# Mutating a nanobody against zebrafish Lrrc39

The target was leucine-rich repeat-containing protein 39 (Lrrc39) from Danio rerio.

Target sequence: MTGVTVCCGTVNSIKALWETRIKKTKDDLKKEKEQKDRRAVGRLTGAWEDRIILAKLKEKIVTEEGRVILRIEKEEWKTLPPALVQLSQIQEWQLHRIGLQRIPRFISSFQSLIVLDLSRNSVTEIPKEIGKLTRLRELLLSYNRVSYVPEELGCCENLEKLELAMNRDLDELPTQLSNLKKLSHLDLSMNQFTTIPDCVVNLPSLEWLDMGSNILETLPDNIHRMEKLHTLWLPRNELEYLPDNISRMKSLDTLVLSKNKLRDIPPLMEGMSNLRFVNFRDNPLTYDVTLPDLNEDVEEEENDREMFGREFMNFYIQEARKRGSQNFTSVLNVMLEGVSETA

Starting nanobody: EVQVVESGGGLVQPGGSLRLSCAASGFTFSSGSYAMVWYRQAPGNQHERVAIITSKGSTNYKDSVKGRFTISRDNAKNTGYLQMNSLKSEDTAVYYCAARYWSEYGWRPEYDYWGQGTQVTVSS

Here is the predicted structure of the unmutated complex.
């Protein structure tokens, strides 16, 4: 303030100095206002973009049979915007072929979710926040890139249906999955499982299991603990034998074992009275067995064809007993002759 | 040219060790969903699976080799390995490696790349 000295100059020189200061101050204030205005416009533009996105999402909501459903199909949404949280009362997500890469962590805000169907996307990870969805009944993630299932999925106590087919790097499950007391339907087909995980065997309510097109070589000896299992799909694996305890699976109605490496059929399977459909096609069974030709006077019903595998199974077991009994009798006779000679 | 090639076989005394290698060329294990599988075939016997390591590194072994054999893979070297310890005469066989591929449609036998085999002989 004391740095401006008015020399013995003219009035014009002093006037010019003050005019310069006034202009500078005016310019500074203008710059501050313009900066403030740009910040305000930016904040309004962001809120406006959120409203536009939310409006687009609201157009994707349908109501069917009293359920509020978010339905998007064949439209690119690699990520889901956070604004979606404002629609947290949605009960179903049906998001197919949208290229979704991640399940958002804000999924935990959707406490009303009953069905989460993200089939045929590019999801790589199930977030631990999935465990907050205690009303969830169906989680459908078939045809994705999930390689890891978090232990927190075991907290989804109402889960009844889990589909993880064609997640081509998936090869294990967390032990906590056995906590899913209501899980009745499990699809793990087309993955890299080398065995049926213990947590799957320990699922108390499981009724339907597909592990086809994996790399199973054996089944667990305790498979009979699956007391409610009525349908077991195991085609296109590398199974070499079945454990004897498979005959103790009293609820088993349907057993598909086509395209494996089975050499024999456990004889006790003949007593599986609930087994209605069984398929052993394309296995290198030890004995070459052909069912007797049907009498041309006997009409063949489609339902009889559905039972073809069971008729084949029983015939094979009986023929194996005959051929094994003949071999055993021959060996026993040689053994008895040898004992008699040494005695 | 797309192939896998085994190496490291040979003659060894009972109780000895060998390390088999399975080198891939024409494709990379990290570029897709590949499992590495070792099979063996002894004279007069059928082809049997010995060990498998999945694309994520999970392993499974035939009961007769558990605790003695270890399968591994090194994606940076595009090579799988089978470490065979405490070898027995029953382990004498030709050992084959295969790279098993999962596409968007799953696995099919025609997706596998098989090696030509390497002989392992366990004898006094």
């Amino acid at each position: 303030m004391t740095g401006v000295t008015v020399c013995c100059g003219t009035v014009n020189s002093i006037k010019a100095l003050w005019e310069t200061r006034i202009k500078k101050t005016k310019d500074d204030l203008k710059k501050e206002k313009e900066q403030k205005d740009r910040r305000a416009v930016g904040r309004l533009t962001g809120a406006w973009e959120d409203r536009i996105i939310l409006a687009k999402l609201k157009e994707k909501i349908v109501t069917e049979e009293g359920r509020v459903i978010l339905r998007i199909e064949k439209e690119e949404w690699k990520t889901l915007p956070p604004a979606l949280v404002q629609l947290s009362q949605i009960q179903e997500w049906q998001l197919h072929r949208i290229g979704l890469q991640r399940i958002p962590r804000f999924i935990s805000s959707f406490q009303s979710l009953i069905v989460l169907d993200l089939s045929r996307n590019s999801v790589t990870e199930i977030p631990k926040e999935i465990g907050k969805l205690t009303r969830l009944r169906e989680l459908l993630l078939s045809y994705n890139r999930v390689s890891y299932v978090p232990e927190e999925l075991g907290c989804c106590e109402n889960l009844e249906k889990l589909e993880l087919a064609m997640n081509r790097d998936l090869d294990e499950l967390p032990t906590q999955l056995s906590n899913l007391k209501k899980l009745s339907h499990l699809d793990l087909s087309m993955n890299q499982f080398t065995t049926i995980p213990d947590c799957v065997v320990n699922l108390p309510s499981l009724e339907w299991l597909d592990m086809g097109s994996n790399i199973l070589e054996t089944l667990p000896d305790n498979i009979h603990r699956m007391e409610k299992l009525h349908t077991l799909w195991l085609p296109r694996n590398e199974l070499e034998y079945l454990p004897d305890n498979i005959s103790r699976m009293k609820s088993l109605d349907t057993l598909v074992l086509s395209k494996n490496k089975l050499r024999d059929i456990p004889p006790l399977m003949e007593g599986m009275s609930n087994l209605r459909f069984v398929n052993f096609r394309d296995n290198p069974l030890t004995y070459d067995v052909t069912l007797p030709d049907l009498n041309e006077d006997v009409e063949e019903e489609e339902n009889d064809r559905e039972m073809f595998g069971r008729e084949f199974m029983n015939f094979y077991i009986q023929e194996a007993r005959k051929r094994g009994s003949q071999n055993f009798t021959s060996v026993l006779n040689v053994m008895l002759e040898g004992v008699s000679e040494t005695a | 040219e797309v192939q896998v090639v085994e190496s490291g076989g040979g003659l060894v005394q009972p109780g000895g060790s060998l390390r088999l290698s399975c080198a891939a060329s024409g494709f990379t294990f990290s570029s897709g969903s590949y499992a590495m599988v070792w099979y063996r075939q002894a004279p007069g016997n059928q082809h049997e699976r010995v060990a498998i390591i999945t694309s994520k590194g999970s392993t499974n072994y035939k009961d007769s080799v558990k605790g003695r054999f270890t399968i591994s893979r090194d994606n940076a070297k595009n090579t799988g390995y089978l470490q065979m310890n405490s070898l027995k005469s029953e382990d004498t066989a030709v050992y084959y490696c295969a790279a098993r591929y999962w596409s968007e449609y799953g696995w099919r036998p025609e997706y596998d790349y098989w090696g030509q085999g390497t002989q392992v002989t366990v004898s006094s």

The site lay in target loops, where acidic residues (Asp169, Asp171, Glu217, Glu238, Glu240) accompanied uncharged ones (Gln192, Thr194, Ile215). The nanobody engaged it through its framework and its three complementarity-determining regions (CDRs). All structures and outcomes were computed, not measured in experiments.

Each step mutated the current lead, the best design up to that point. Below, residues belong to the nanobody unless identified as the target's.

## Step 1: Gly32Tyr + Val37Ala + Ser58Asn

Gly32Tyr + Val37Ala + Ser58Asn left predicted affinity about the same and was not kept. CDR1 positions 32 and 37 made no stable target contact before or after. In CDR2, Asn58 preserved serine's hydrogen bond to target Asp171 and added packing against it. Lys62 replaced Arg49 as the salt-bridge partner of target Glu217, while Arg108 approached the like-charged target Arg236.

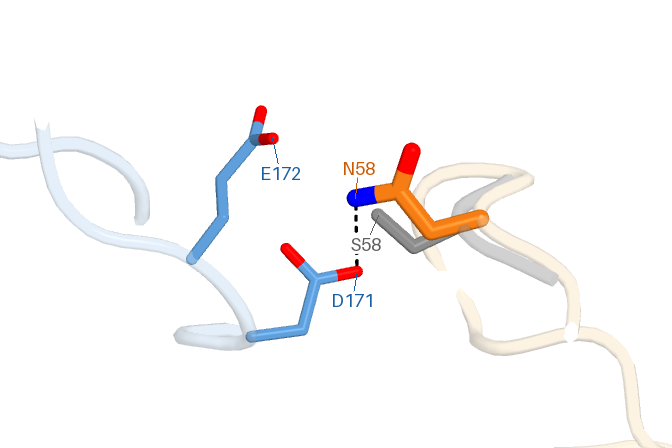
Ser58Asn beside target Asp171 and Glu172, with the old side chain gray, the new one orange and target residues blue. Here and below, any dashes link polar atoms that lie close in one sampled model; the description keeps to bonds found in a majority of the models.

## Step 2: Ile52His + Ser103Arg

The Ile52His + Ser103Arg variant was predicted to bind far more weakly and was discarded. Ile52 in CDR2 had rested against target Thr194 and Ile215, whereas Ser103 in CDR3 had only grazed target Met166 and Arg168. The variant could not be placed reliably. A polar ring may suit that hydrophobic contact poorly, although the bulky arginine could also have contributed.

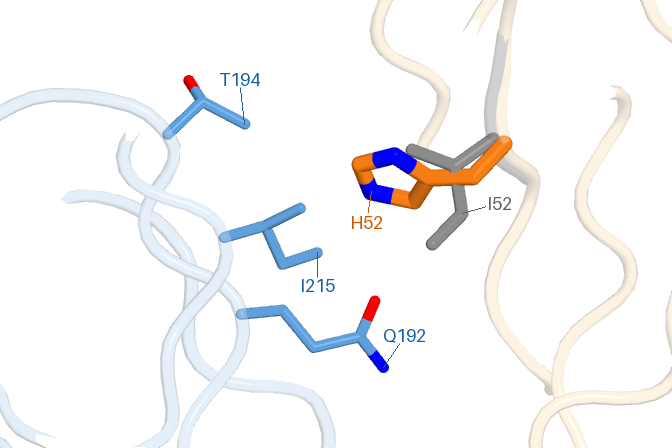
Ile52His with target Gln192, Thr194 and Ile215, the lead superimposed on the variant.

## Step 3: Ile52Asn + Lys56Gln

Ile52Asn + Lys56Gln was expected to reduce affinity greatly, so the starting design remained the lead. Lys56 in CDR2 had formed a salt bridge with target Asp171 and a hydrogen bond to the backbone of target Ser147. No dependable binding mode emerged, plausibly because a hydrophobic contact and a complementary charge were removed together.

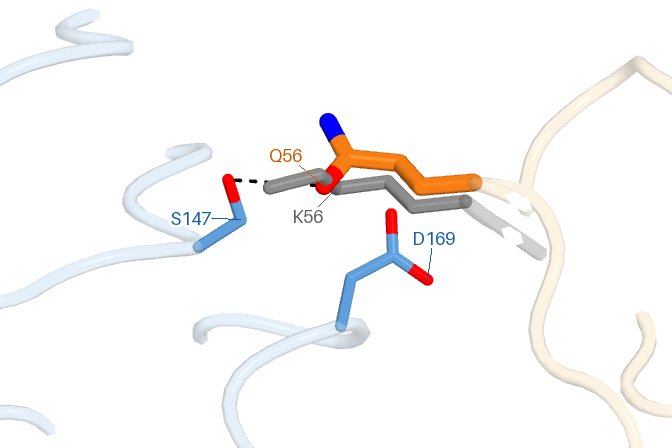
Lys56Gln with target Ser147 and Asp169, the lead superimposed on the variant.

## Step 4: Val37Ala + Glu110Asp

With Val37Ala + Glu110Asp, the nanobody was predicted to bind slightly more tightly and became the current lead. Neither position 37 nor CDR3 position 110 touched the target consistently before or after shortening, and Arg49 lost its salt bridge to target Glu217. The contacts did not explain this small gain.

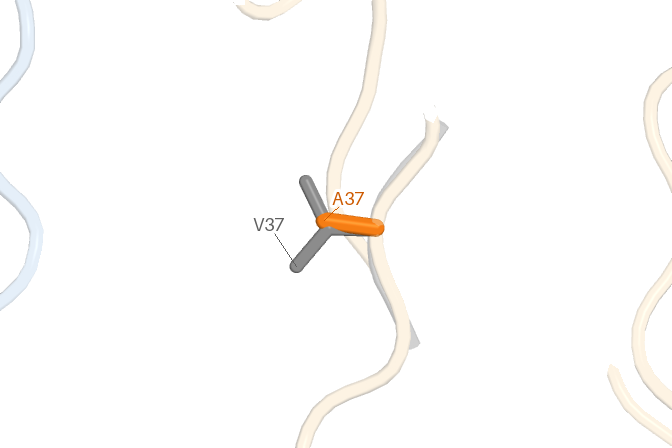
Val37Ala, with no target residue near enough to draw.

## Step 5: Lys56Arg + Ser58Asn

Lys56Arg + Ser58Asn made little difference to expected affinity and was set aside. Arg56 reproduced the lysine's contacts, which in this lead included salt bridges to target Asp171 and Glu172, suggesting that either positive side chain could serve. Asn58 again lay against target Asp171, and Lys62 paired with target Glu217.

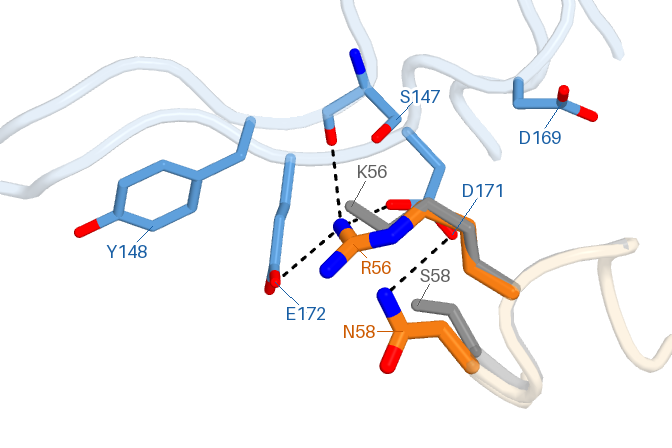
Lys56Arg + Ser58Asn among target Ser147, Tyr148, Asp169, Asp171 and Glu172.

## Step 6: Ser58Asn + Trp107Leu + Asp110Glu

Predicted binding was essentially unchanged by Ser58Asn + Trp107Leu + Asp110Glu, and the lead stood. In CDR3, Trp107 had brushed target Asn214 and Arg236; the smaller leucine touched target Asn214 and Ile215 just as lightly. Glu110 found no lasting partner, and Asn58 added its packing against target Asp171.

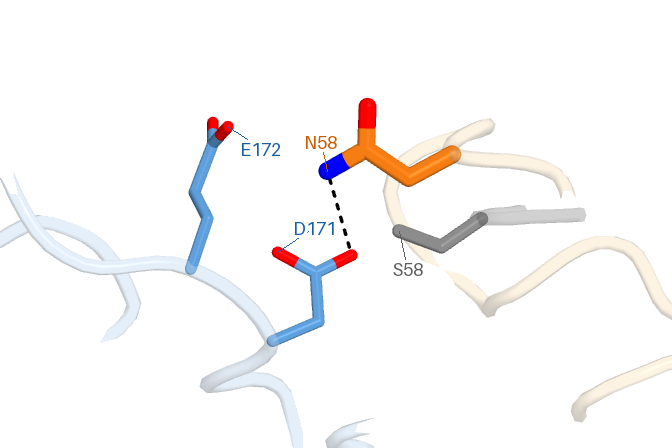
Ser58Asn near target Asp171 and Glu172.

## Step 7: Ala37Met + Asp110Glu

Ala37Met + Asp110Glu was predicted to bind about as tightly as the current lead and was not adopted. Despite their extra length, neither side chain gained a stable target contact. Trp102 in CDR3 lost its packing against target Asn191 at no evident cost.

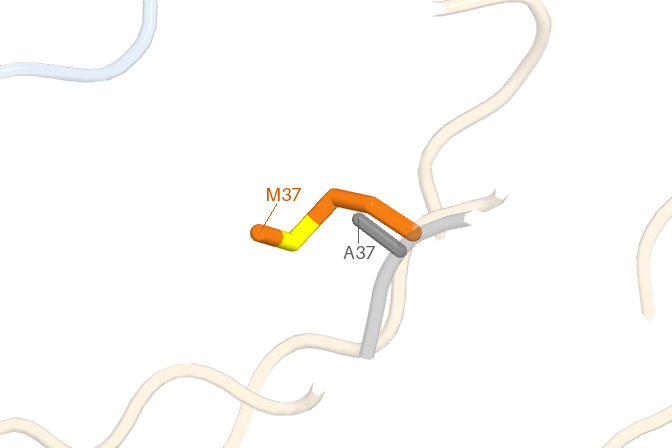
Ala37Met, with no target residue within drawing distance.

## Step 8: Ser58Asn

Ser58Asn alone had no appreciable effect on predicted affinity and was not retained. The amide kept the hydrogen bond to target Asp171 and added packing, while Lys62 bridged to target Glu217. Trp102 gained contact with target Met190 and Ser213 but lost its hydrogen bond to the backbone of target Asn191. Extra contacts thus did not guarantee a better design.

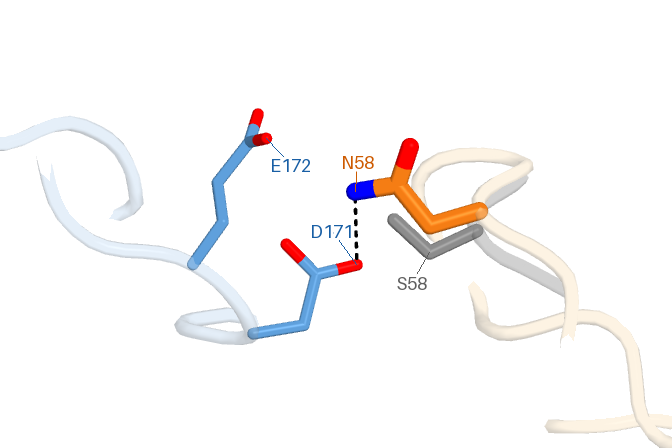
Ser58Asn alongside target Asp171 and Glu172.

## Step 9: Lys56Arg + Arg100Lys + Tyr105Thr

Lys56Arg + Arg100Lys + Tyr105Thr was expected to enhance affinity, and all three mutations were carried forward. Arg56 lay against target Ser147, Asp169 and Asp171, though here without the lysine's hydrogen bond or salt bridges. In CDR3, Lys100 maintained the salt bridge to target Glu238, and Thr105, like tyrosine, only skimmed target Met166 and Met190.

The new contacts came from unmutated Trp107, which settled against target Asn214, Ile215 and Glu238. Smaller side chains at 100 and 105 may have let the loop reposition, but no single mutation could be credited.

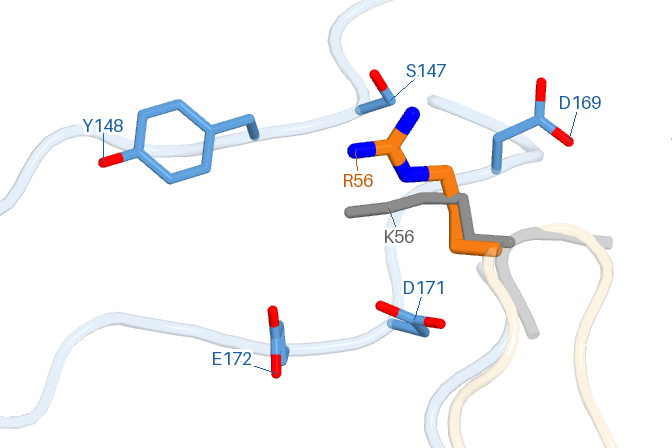
Lys56Arg among target Ser147, Tyr148, Asp169, Asp171 and Glu172.

## Step 10: Ser58Asn + Thr105Tyr + Asp110Ser

The Ser58Asn + Thr105Tyr + Asp110Ser variant was predicted to bind more weakly and was dropped. Asn58 still bonded to target Asp171, while Tyr105 and Ser110 had no persistent target contacts. Elsewhere, Ile52 lost its packing against target Thr194, as did Trp107 against target Asn214 and Ile215. These indirect losses may account for the decline.

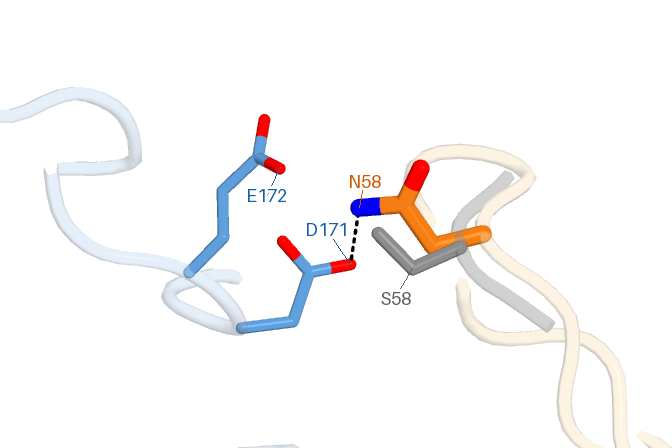
Ser58Asn with target Asp171 and Glu172.

## Step 11: Ile52Met + Thr54Tyr + Thr105Gln

A large reduction in affinity was expected from Ile52Met + Thr54Tyr + Thr105Gln, which was rejected. Thr54 in CDR2 had hydrogen-bonded to target Asp171 and fitted against it and target Gln192. The variant's placement was too uncertain to assign contacts. Tyrosine may have been too large for that space, or methionine a poor substitute for branched isoleucine; an effect of Gln105 could not be excluded.

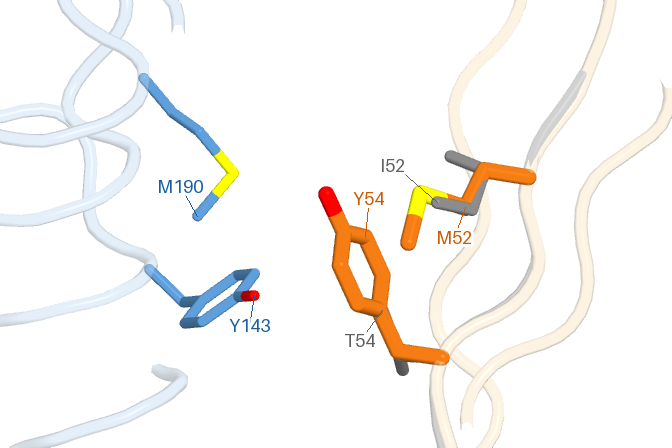
Ile52Met + Thr54Tyr with target Tyr143 and Met190, the lead superimposed on the variant.

## Step 12: Ser58Asn + Asp110Glu + Tyr111Leu

Ser58Asn + Asp110Glu + Tyr111Leu was predicted to bind more tightly and became the current lead. Glu110, one methylene longer than aspartate, reached target Arg236 to form a salt bridge. Asn58 made its usual contacts, and CDR3 position 111 stayed off the interface. The bridge was a plausible contributor, but Glu110 had not formed it in steps 6 or 7, so it may have depended on Leu111 or the step 9 mutations.

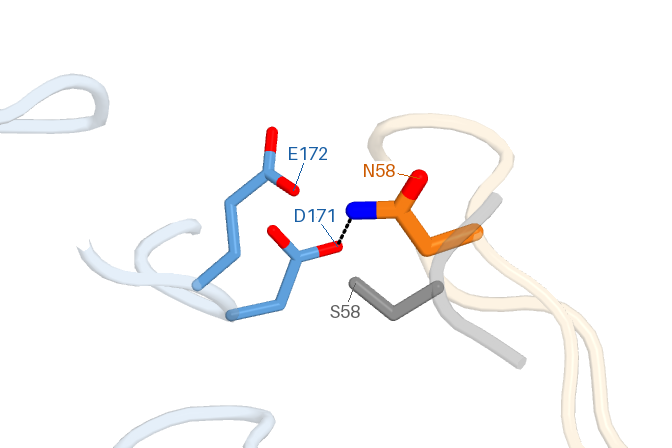
Ser58Asn next to target Asp171 and Glu172.

## Step 13: Thr105Tyr + Leu111Met

Expected affinity held roughly level with Thr105Tyr + Leu111Met, which was not kept. Tyr105 made glancing contact with target Met190 in addition to target Met166, and Met111, like leucine, had no steady partner. Tyrosine's tolerance here cautioned against blaming it alone for step 10.

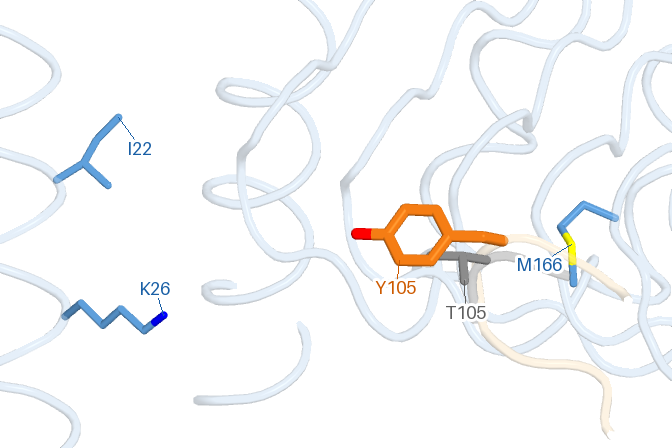
Thr105Tyr with target Ile22, Lys26 and Met166.

## Step 14: Arg56Tyr + Lys100Asn

Arg56Tyr + Lys100Asn was expected to reduce affinity sharply and was discarded. In the current lead, Arg56 formed salt bridges with target Asp171 and Glu172, and Lys100 with target Glu238. No trustworthy arrangement of the complex was obtained, probably because one or both positive charges were needed opposite these acidic loops.

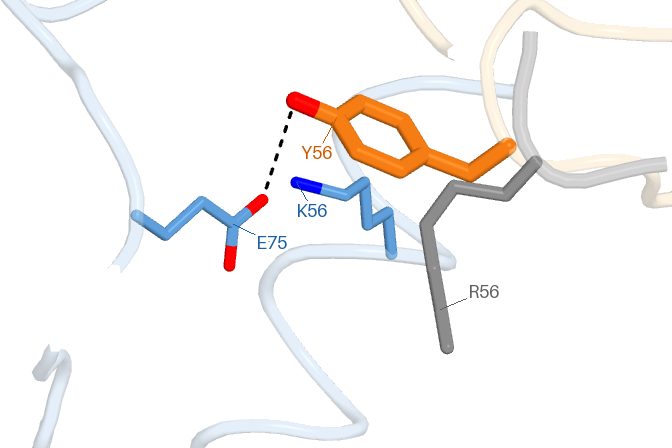
Arg56Tyr with the target's Lys56 and Glu75, the lead superimposed on the variant.

## The resulting design

The best design arose in step 12 and was predicted to bind far more tightly than the starting nanobody, with a confidently modelled interface. It carried Val37Ala + Lys56Arg + Ser58Asn + Arg100Lys + Tyr105Thr + Tyr111Leu, position 110 having returned to glutamate.

Final nanobody: EVQVVESGGGLVQPGGSLRLSCAASGFTFSSGSYAMAWYRQAPGNQHERVAIITSRGNTNYKDSVKGRFTISRDNAKNTGYLQMNSLKSEDTAVYYCAAKYWSETGWRPELDYWGQGTQVTVSS

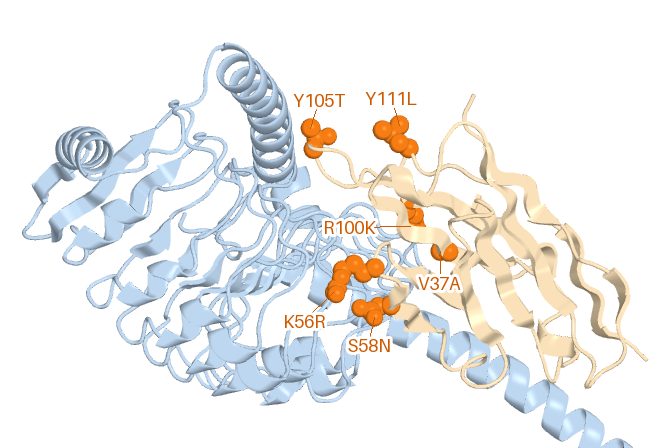
The whole final complex, with the target pale blue, the nanobody pale orange and side chains that differ from the start as orange spheres.

## What the target wants from a binder

The predictions favored lysine or arginine at 56, facing target Asp171 and Glu172, and at 100, facing target Glu238. They also favored hydrophobic Ile52 against target Thr194 and Ile215, and small, hydrogen-bonding Thr54 beside target Asp171. In CDR3, gains accompanied aromatic packing by Trp107 and a salt bridge from Glu110 to target Arg236. Ser33, Tyr39, Arg49, Ser55, Lys62 and Trp102 also supported the interface but were never varied.

Position 58 accepted serine or asparagine, and positions 37, 105 and 111 tolerated some variety. The predictions argued against replacing Ile52, enlarging Thr54 or neutralizing positions 56 and 100, although each of those changes was tested only alongside others.